Mutations in a minibinder against a Lactobacillus delbrueckii protein

The target was the phage integrase N-terminal SAM-like domain-containing protein from Lactobacillus delbrueckii.

Target sequence: MTNDITLAQTLDGATLDSFLLYLEDMPNTAKTYKSCIKRFKLWLKDQPDAQQPTTNTVRRYKEDLTKRGYKPNTVHLYMVAIKQWFKWLESIGKYPNIAQVRQVGQGQP

Starting binder sequence: MRKLSDEEWDELRVFSVATNGESEAKRIMREIEGLSAEEIAKLLRKLGYVSVADVVIDMILEN

Co-folded model of the target and the binder:
């Protein structure tokens, strides 16, 4: 049952530190992603679905960043950081990748 | 009142480069030199660096 896993178990400092160590060959990327993930964690704390966020939660976050006035390339950076974090969490069996979204280029048919 | 640590300063610098490029980031970091965290966040927002200001705000909230 996937309901036994909560994001609270994955948000502790040791888990984030392990992800940043996974990025050790790209230290500036790791610092940048750290900043991005910290903001998402703080935002998530006030959300009704904080314990088990879903794809809709991540989509809502992207919308909120846009409404806050972030430039498109900055919003993209945040989404890449979150995507890589959840991809890593899934690879180690800690949480499903709720941020798995294909890169959007032009409008799709 | 709250000053950024050396680690927080570097984190902010790296984020500024990632979002604005090296040349603009140097200018940003010069503008905020010597300011408290609260003054930095306020100035960055006034200058239109909303995401950079938010990084500072998040640092303040973590303490």
């Amino acid at each position: 049952m996937t309901n036994d896993i909560t994001l609270a178990q994955t948000l502790d400092g040791a888990t984030l530190d392990s992800f940043l160590l996974y990025l050790e060959d790209m230290p500036n990327t790791a610092k940048t992603y750290k900043s991005c993930i910290k903001r998402f964690k703080l935002w998530l704390k006030d959300q009704p679905d904080a314990q088990q966020p879903t794809t809709n939660t991540v989509r809502r976050y992207k919308e909120d960043l846009t409404k806050r006035g972030y430039k498109p390339n900055t919003v993209h950076l945040y989404m890449v950081a979150i995507k890589q974090w959840f991809k890593w969490l899934e690879s180690i069996g800690k949480y499903p990748n709720i941020a798995q979204v294909r890169q959007v280029g032009q409008g799709q048919p | 009142m709250r000053k950024l640590s050396d680690e927080e300063w570097d984190e902010l610098r790296v984020f500024s480069v990632a979002t604005n490029g090296e040349s603009e980031a140097k200018r940003i970091m010069r503008e905020i030199e010597g300011l408290s965290a609260e003054e930095i966040a306020k100035l960055l927002r006034k200058l239109g660096y909303v995401s950079v200001a938010d990084v500072v705000i998040d640092m303040i909230l973590e303490n």

Every structure and every effect on binding described here came from computation, not experiment.

The first step was D54→S, in the binder's fourth helix. D54 lay against target R39, R68 and Y70, forming salt bridges with the arginines and a hydrogen bond with the tyrosine. The mutation appeared to impair predicted binding severely, so the starting design remained the baseline. The variant could not be placed reliably on the target, probably because a short, neutral serine could not hold the arginines as a carboxylate did.

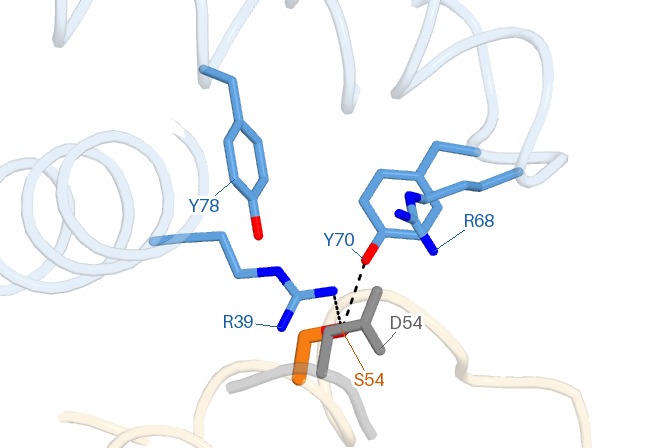
Binder D54→S, with the old side chain in gray, the new one in orange, and target R39, R68, Y70 and Y78 in blue. These views use one predicted model apiece and draw its polar contacts as dashes; the text follows the consensus of the predictions, so the two can differ.

The next step paired V14→A in the first helix with D58→E in the fourth. V14 rested on target N28 and K31, while D58 formed a salt bridge with target R39 and touched L42. Predicted binding trailed that of the baseline by a wide margin. No dependable complex emerged, and this step alone could not separate the effect of a smaller nonpolar group from that of a longer acid.

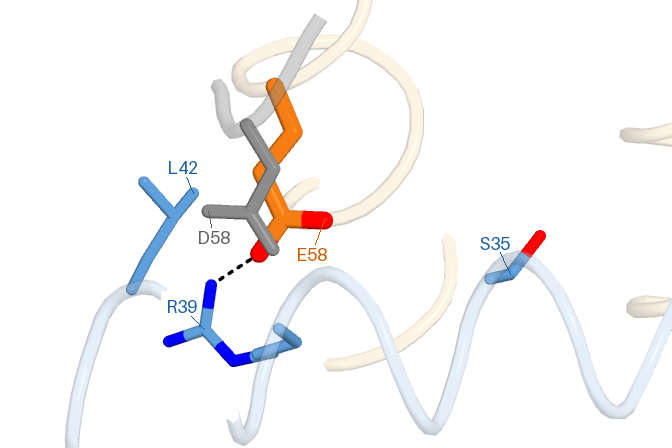
Binder D58→E beside target S35, R39 and L42.

D58→E was then made alone, lengthening the acid that met target R39 and L42. This variant was predicted to engage the target less strongly than the baseline did. E58 kept the same neighbors and the salt bridge, so the contacts did not explain the loss. The drop was smaller than in the previous step, suggesting that V14→A had added harm of its own.

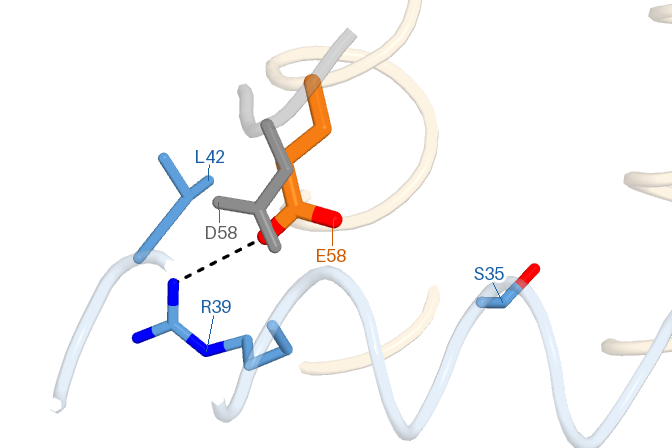
The single binder mutation D58→E, with target S35, R39 and L42.

A18→L enlarged a first-helix residue that only grazed target T32 and L77. I judged it a heavy loser for predicted binding. L18 did settle against those residues, and new contacts formed, including a salt bridge from binder E24 to target K71. However, binder V14, F15 and D54 lost their packing against target K31, S35 and R68, respectively. The added bulk may have levered the binder out of its original seat.

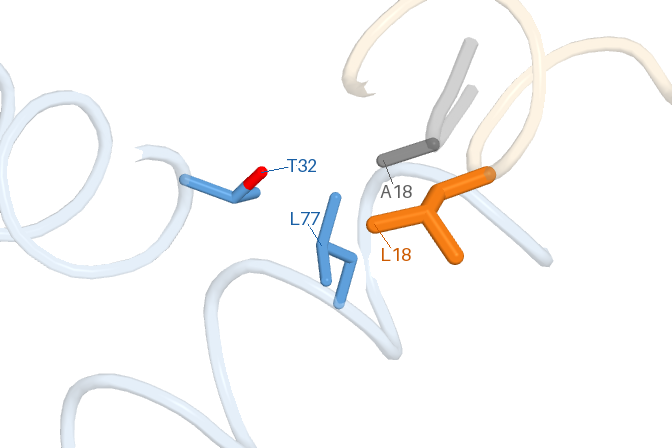
Binder A18→L facing target T32 and L77.

N20→S and E62→K came together. N20, in the first helix, hydrogen-bonded to target K71, and E62, in the fourth, formed a salt bridge with target K38. The pair appeared to weaken modelled binding greatly. Neither new residue kept a lasting contact, and binder F15 and D54 lost some packing. The missing hydrogen bond and a positive charge near target K38 were both plausible causes.

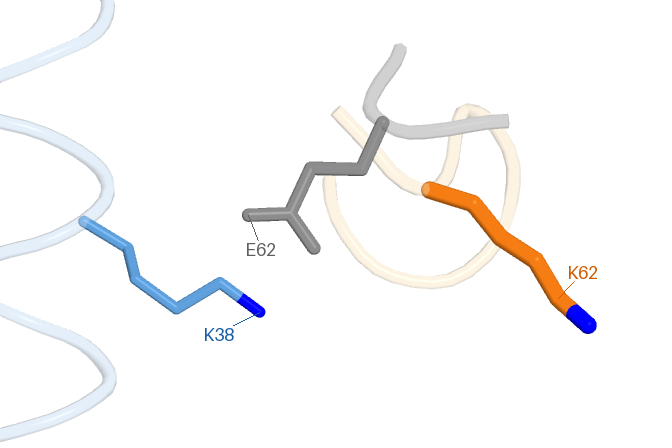
Binder E62→K and target K38.

S51→M replaced a small fourth-helix residue that sat against target Y70. Computed binding fell far behind that of the baseline. The model gave no trustworthy arrangement of the two proteins, and I inferred that the long methionine lacked room beside the tyrosine.

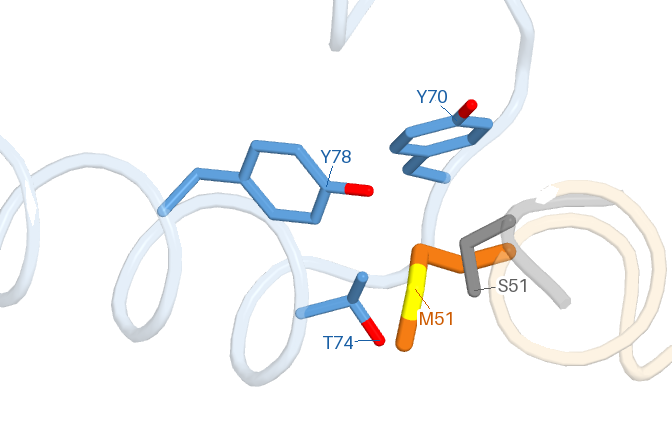
Binder S51→M among target Y70, T74 and Y78.

Another step combined A18→E, at the light contact with target T32 and L77, and D54→H, at the acid linking target R39 and R68. The variant was predicted to engage the target far less strongly than the baseline did. E18 only skimmed target T32, N73 and L77. H54 hydrogen-bonded to target R39 and Y70 but formed no salt bridges. Losing that charge probably mattered, though an acid beside a nonpolar leucine could also have been costly.

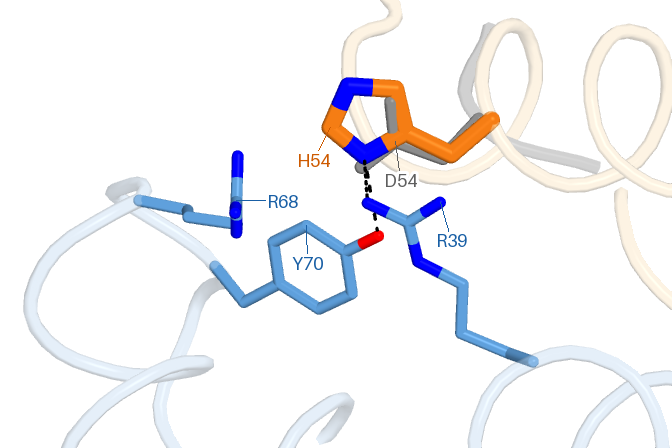
Binder D54→H with target R39, R68 and Y70.

E11→T and S51→V changed a first-helix residue lying on target K34 and the serine next to target Y70. I counted the pair a major loss for predicted binding. The binder's placement became too uncertain to read contacts from. Both new side chains branch close to the backbone, which helices tend to disfavor, but neither mutation could be singled out.

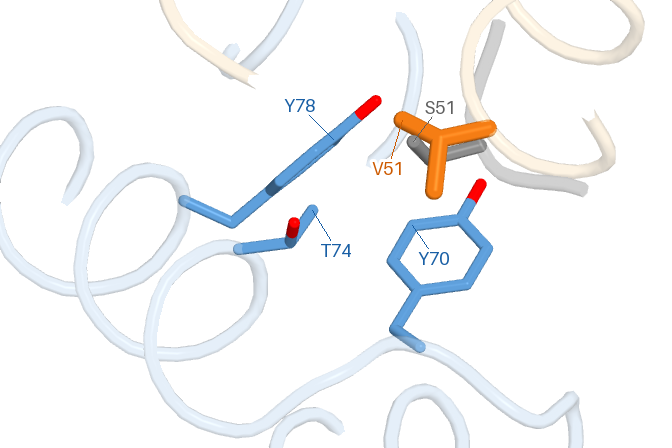
Binder S51→V near target Y70, T74 and Y78.

V14→R was tried with R45→M. V14 touched target N28 and K31, and R45, in the third helix, sat close to the similarly charged target R68. Together they appeared to impair predicted binding. M45 removed that charge conflict and just brushed R68, but R14, while hydrogen-bonding to N28, brought its own positive charge up to K31. Binder E11 also gained a hydrogen bond to target S35. The new repulsion may have outweighed these gains.

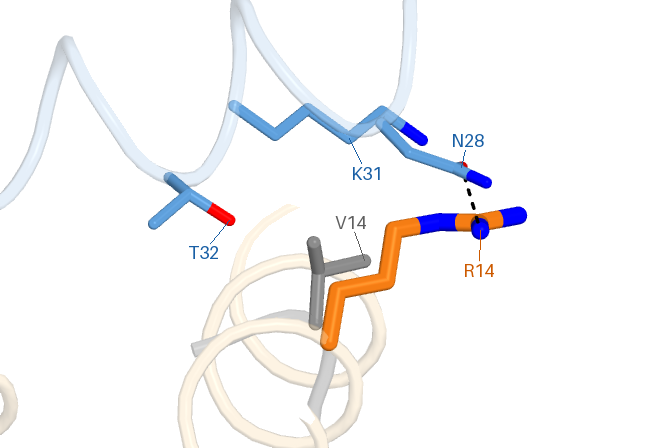
Binder V14→R alongside target N28, K31 and T32.

D54→E and E62→W altered the acid paired with target R39 and R68 and the one paired with target K38. Modelled binding lagged far behind that of the baseline. E54 retained the salt bridges and the hydrogen bond to target Y70, while W62 lay on target K38 and L42 without a charge pair. The longer acid or the bulky ring may have fitted poorly, but the contacts did not account for so large a loss.

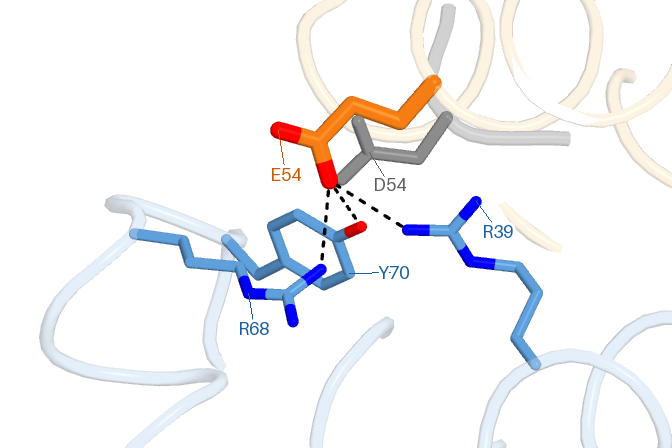
Binder D54→E facing target R39, R68 and Y70.

R45→D reversed the charge near target R68, and D58→W, made with it, replaced the acid touching target R39 and L42. This variant was expected to engage the target much more weakly than the baseline did. It yielded no reliable bound structure. Since an acid should suit a neighboring arginine, I suspected the tryptophan's bulk, although neither mutation was tested alone.

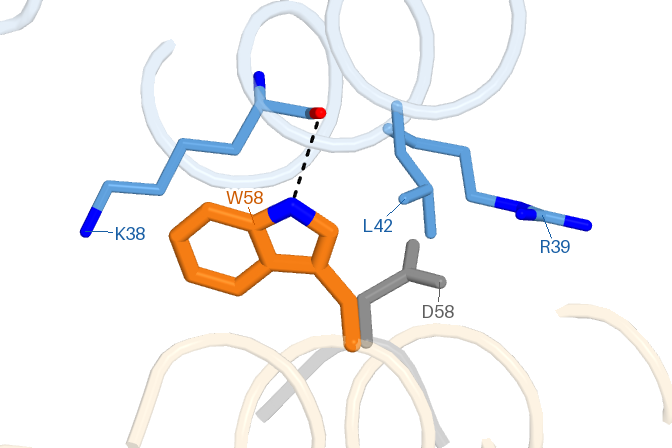
Binder D58→W with target K38, R39 and L42.

V14→N put a polar side chain of similar size where valine met target N28 and K31. I rated it a loser for computed binding, by a large margin. N14 hydrogen-bonded to N28 but no longer leaned on K31, and binder F15 and D54 lost packing against target S35 and R68. A hydrogen bond was apparently a poor exchange for nonpolar contact with the lysine.

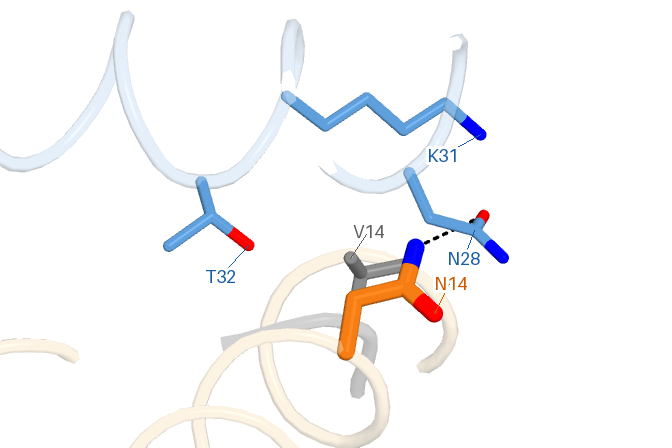
Binder V14→N beside target N28, K31 and T32.

S16→A and R45→F changed a first-helix serine with no consistent target contact and the arginine near target R68. The pair appeared to improve predicted binding and became the new baseline. A16 stayed clear of the target, and F45 touched R68 only lightly. Relief of charge repulsion was a likely reason, and alanine may also have steadied the helix, but their shares were not separated.

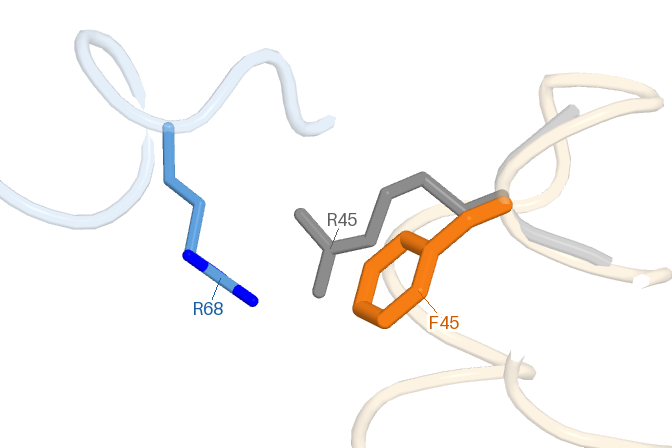
Binder R45→F and target R68.

On that baseline, S51→W replaced the serine adjoining target Y70 with a large aromatic residue. Predicted binding fell far short of the baseline's. No credible docked arrangement was found. As with methionine, the likeliest explanation was too little space beside the tyrosine.

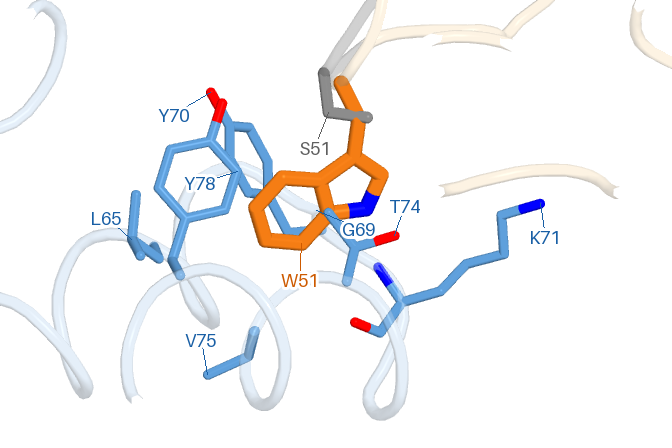
Binder S51→W laid onto the earlier design's pose, with target residues including Y70, K71, T74 and Y78.

K26→R and S51→P followed. K26, in the second helix, had no regular contact with the target, whereas S51 bordered target Y70. The variant was predicted to engage the target more strongly than the baseline did, and both mutations were carried forward. R26 remained off the interface, while P51 nestled against target Y70 and T74. Binder N20 lost its hydrogen bond to target K71, and binder V50 its contact with Y70. A compact proline, often tolerated near the start of a helix, seemed the likelier contributor, though it was not isolated.

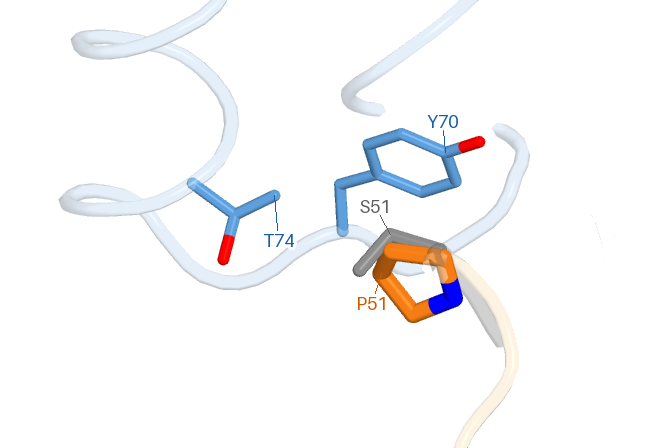
Binder S51→P with target Y70 and T74.

D58→V removed the acid that paired with target R39 and touched L42. I called it a winner for predicted binding, and it joined the baseline. V58 lay against target K38 and R39, presumably along their hydrocarbon stems. Given the earlier losses with glutamate and with the tryptophan-containing pair, compact shape seemed to matter more here than charge.

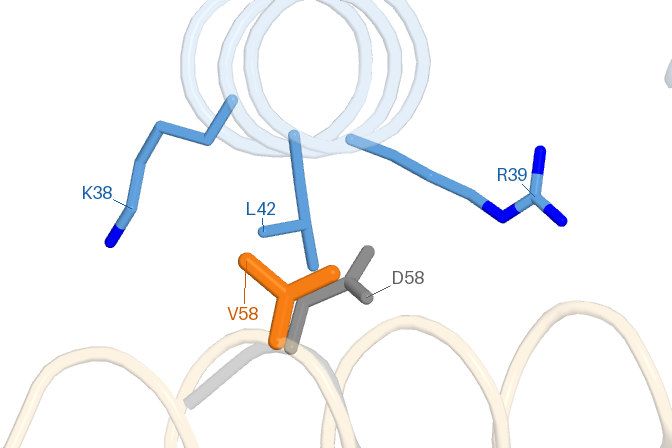
Binder D58→V among target K38, R39 and L42.

D54→W replaced the aspartate that still linked target R39 and R68 and hydrogen-bonded to target Y70. It appeared to damage modelled binding severely. The complex could no longer be predicted with confidence, as might be expected when a large neutral ring displaces an acid held by arginines.

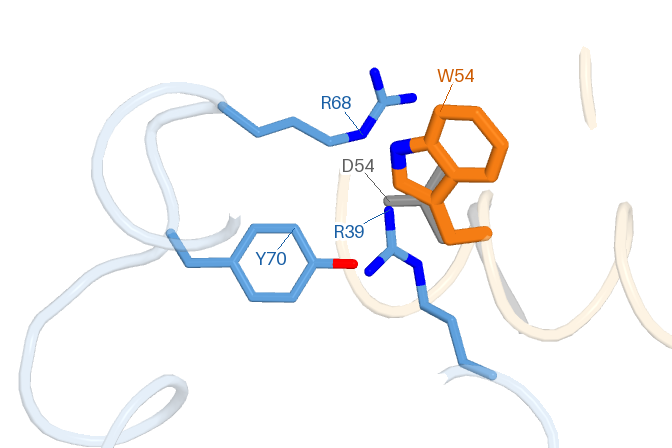
Binder D54→W laid onto the earlier design's pose, with target R39, R68 and Y70.

D54→E, this time alone, kept the charge facing target R39, R68 and Y70 but extended its reach. Computed binding trailed that of the baseline. E54 preserved the salt bridges and the hydrogen bond, yet its packing shifted from R39 to R68 and Y70, and binder V50 lost contact with R68. The site apparently preferred aspartate's length as well as its charge.

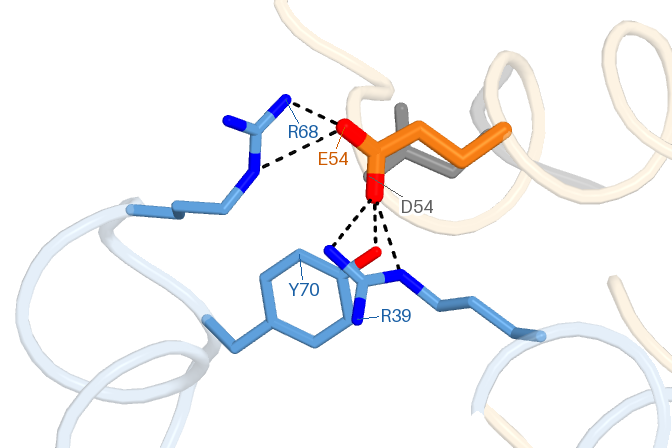
The single binder mutation D54→E, with target R39, R68 and Y70.

E62→A trimmed away the acid that formed a salt bridge with target K38. The variant was predicted to engage the target about as strongly as the baseline did, and it was not kept. A62 made no persistent contact, but binder E11 picked up a salt bridge with K38, which may have compensated.

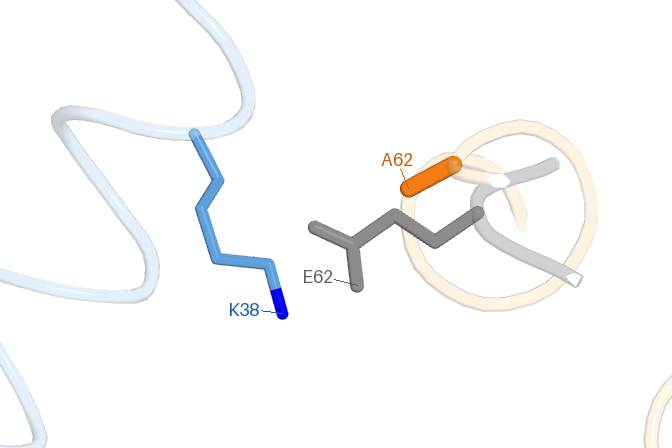
Binder E62→A and target K38.

The best design carried S16→A, K26→R, R45→F, S51→P and D58→V. Its predicted binding was far better than that of the starting design, and its interface was modelled with confidence.

Final binder sequence: MRKLSDEEWDELRVFAVATNGESEARRIMREIEGLSAEEIAKLLFKLGYVPVADVVIVMILEN

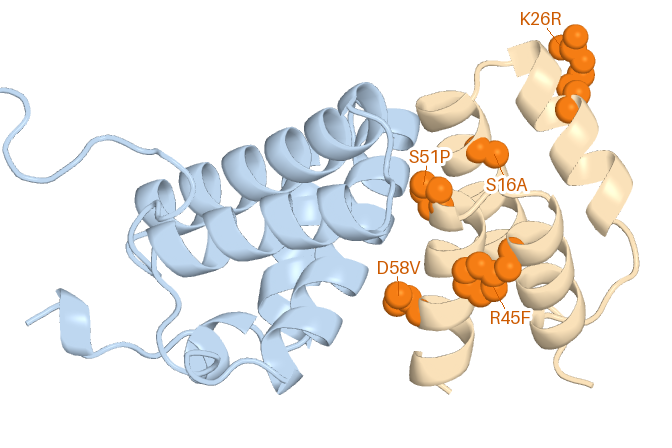
The whole final complex, with the target in pale blue, the binder in pale orange, and side chains that differ from the start as orange spheres.

Overall, the predictions favored a binder that met this positively charged surface with well-placed acids and compact nonpolar side chains on its first and fourth helices. Binder D54, engaging target R39, R68 and Y70, was the clearest requirement, since every variant that replaced it lost ground, even with glutamate. Nearby, the favored design had proline at binder position 51 against target Y70 and T74, and valine at 58 against target K38 and R39. On the first helix, the predictions preferred valine at 14 and a small alanine at 18.

Binder E7, D10 and E11 supplied salt bridges to target K31 or K34, and binder F15, T19, V50, V55 and L61 added packing, though none of these was tested alone. The acid at binder position 62 seemed dispensable. The predictions argued against long or bulky side chains at binder positions 18, 51 and 58, and against a polar one at 14. More tentatively, because the evidence came from paired mutations, they favored keeping positive charge away from binder positions 14, 45 and 62, which faced target K31, R68 and K38.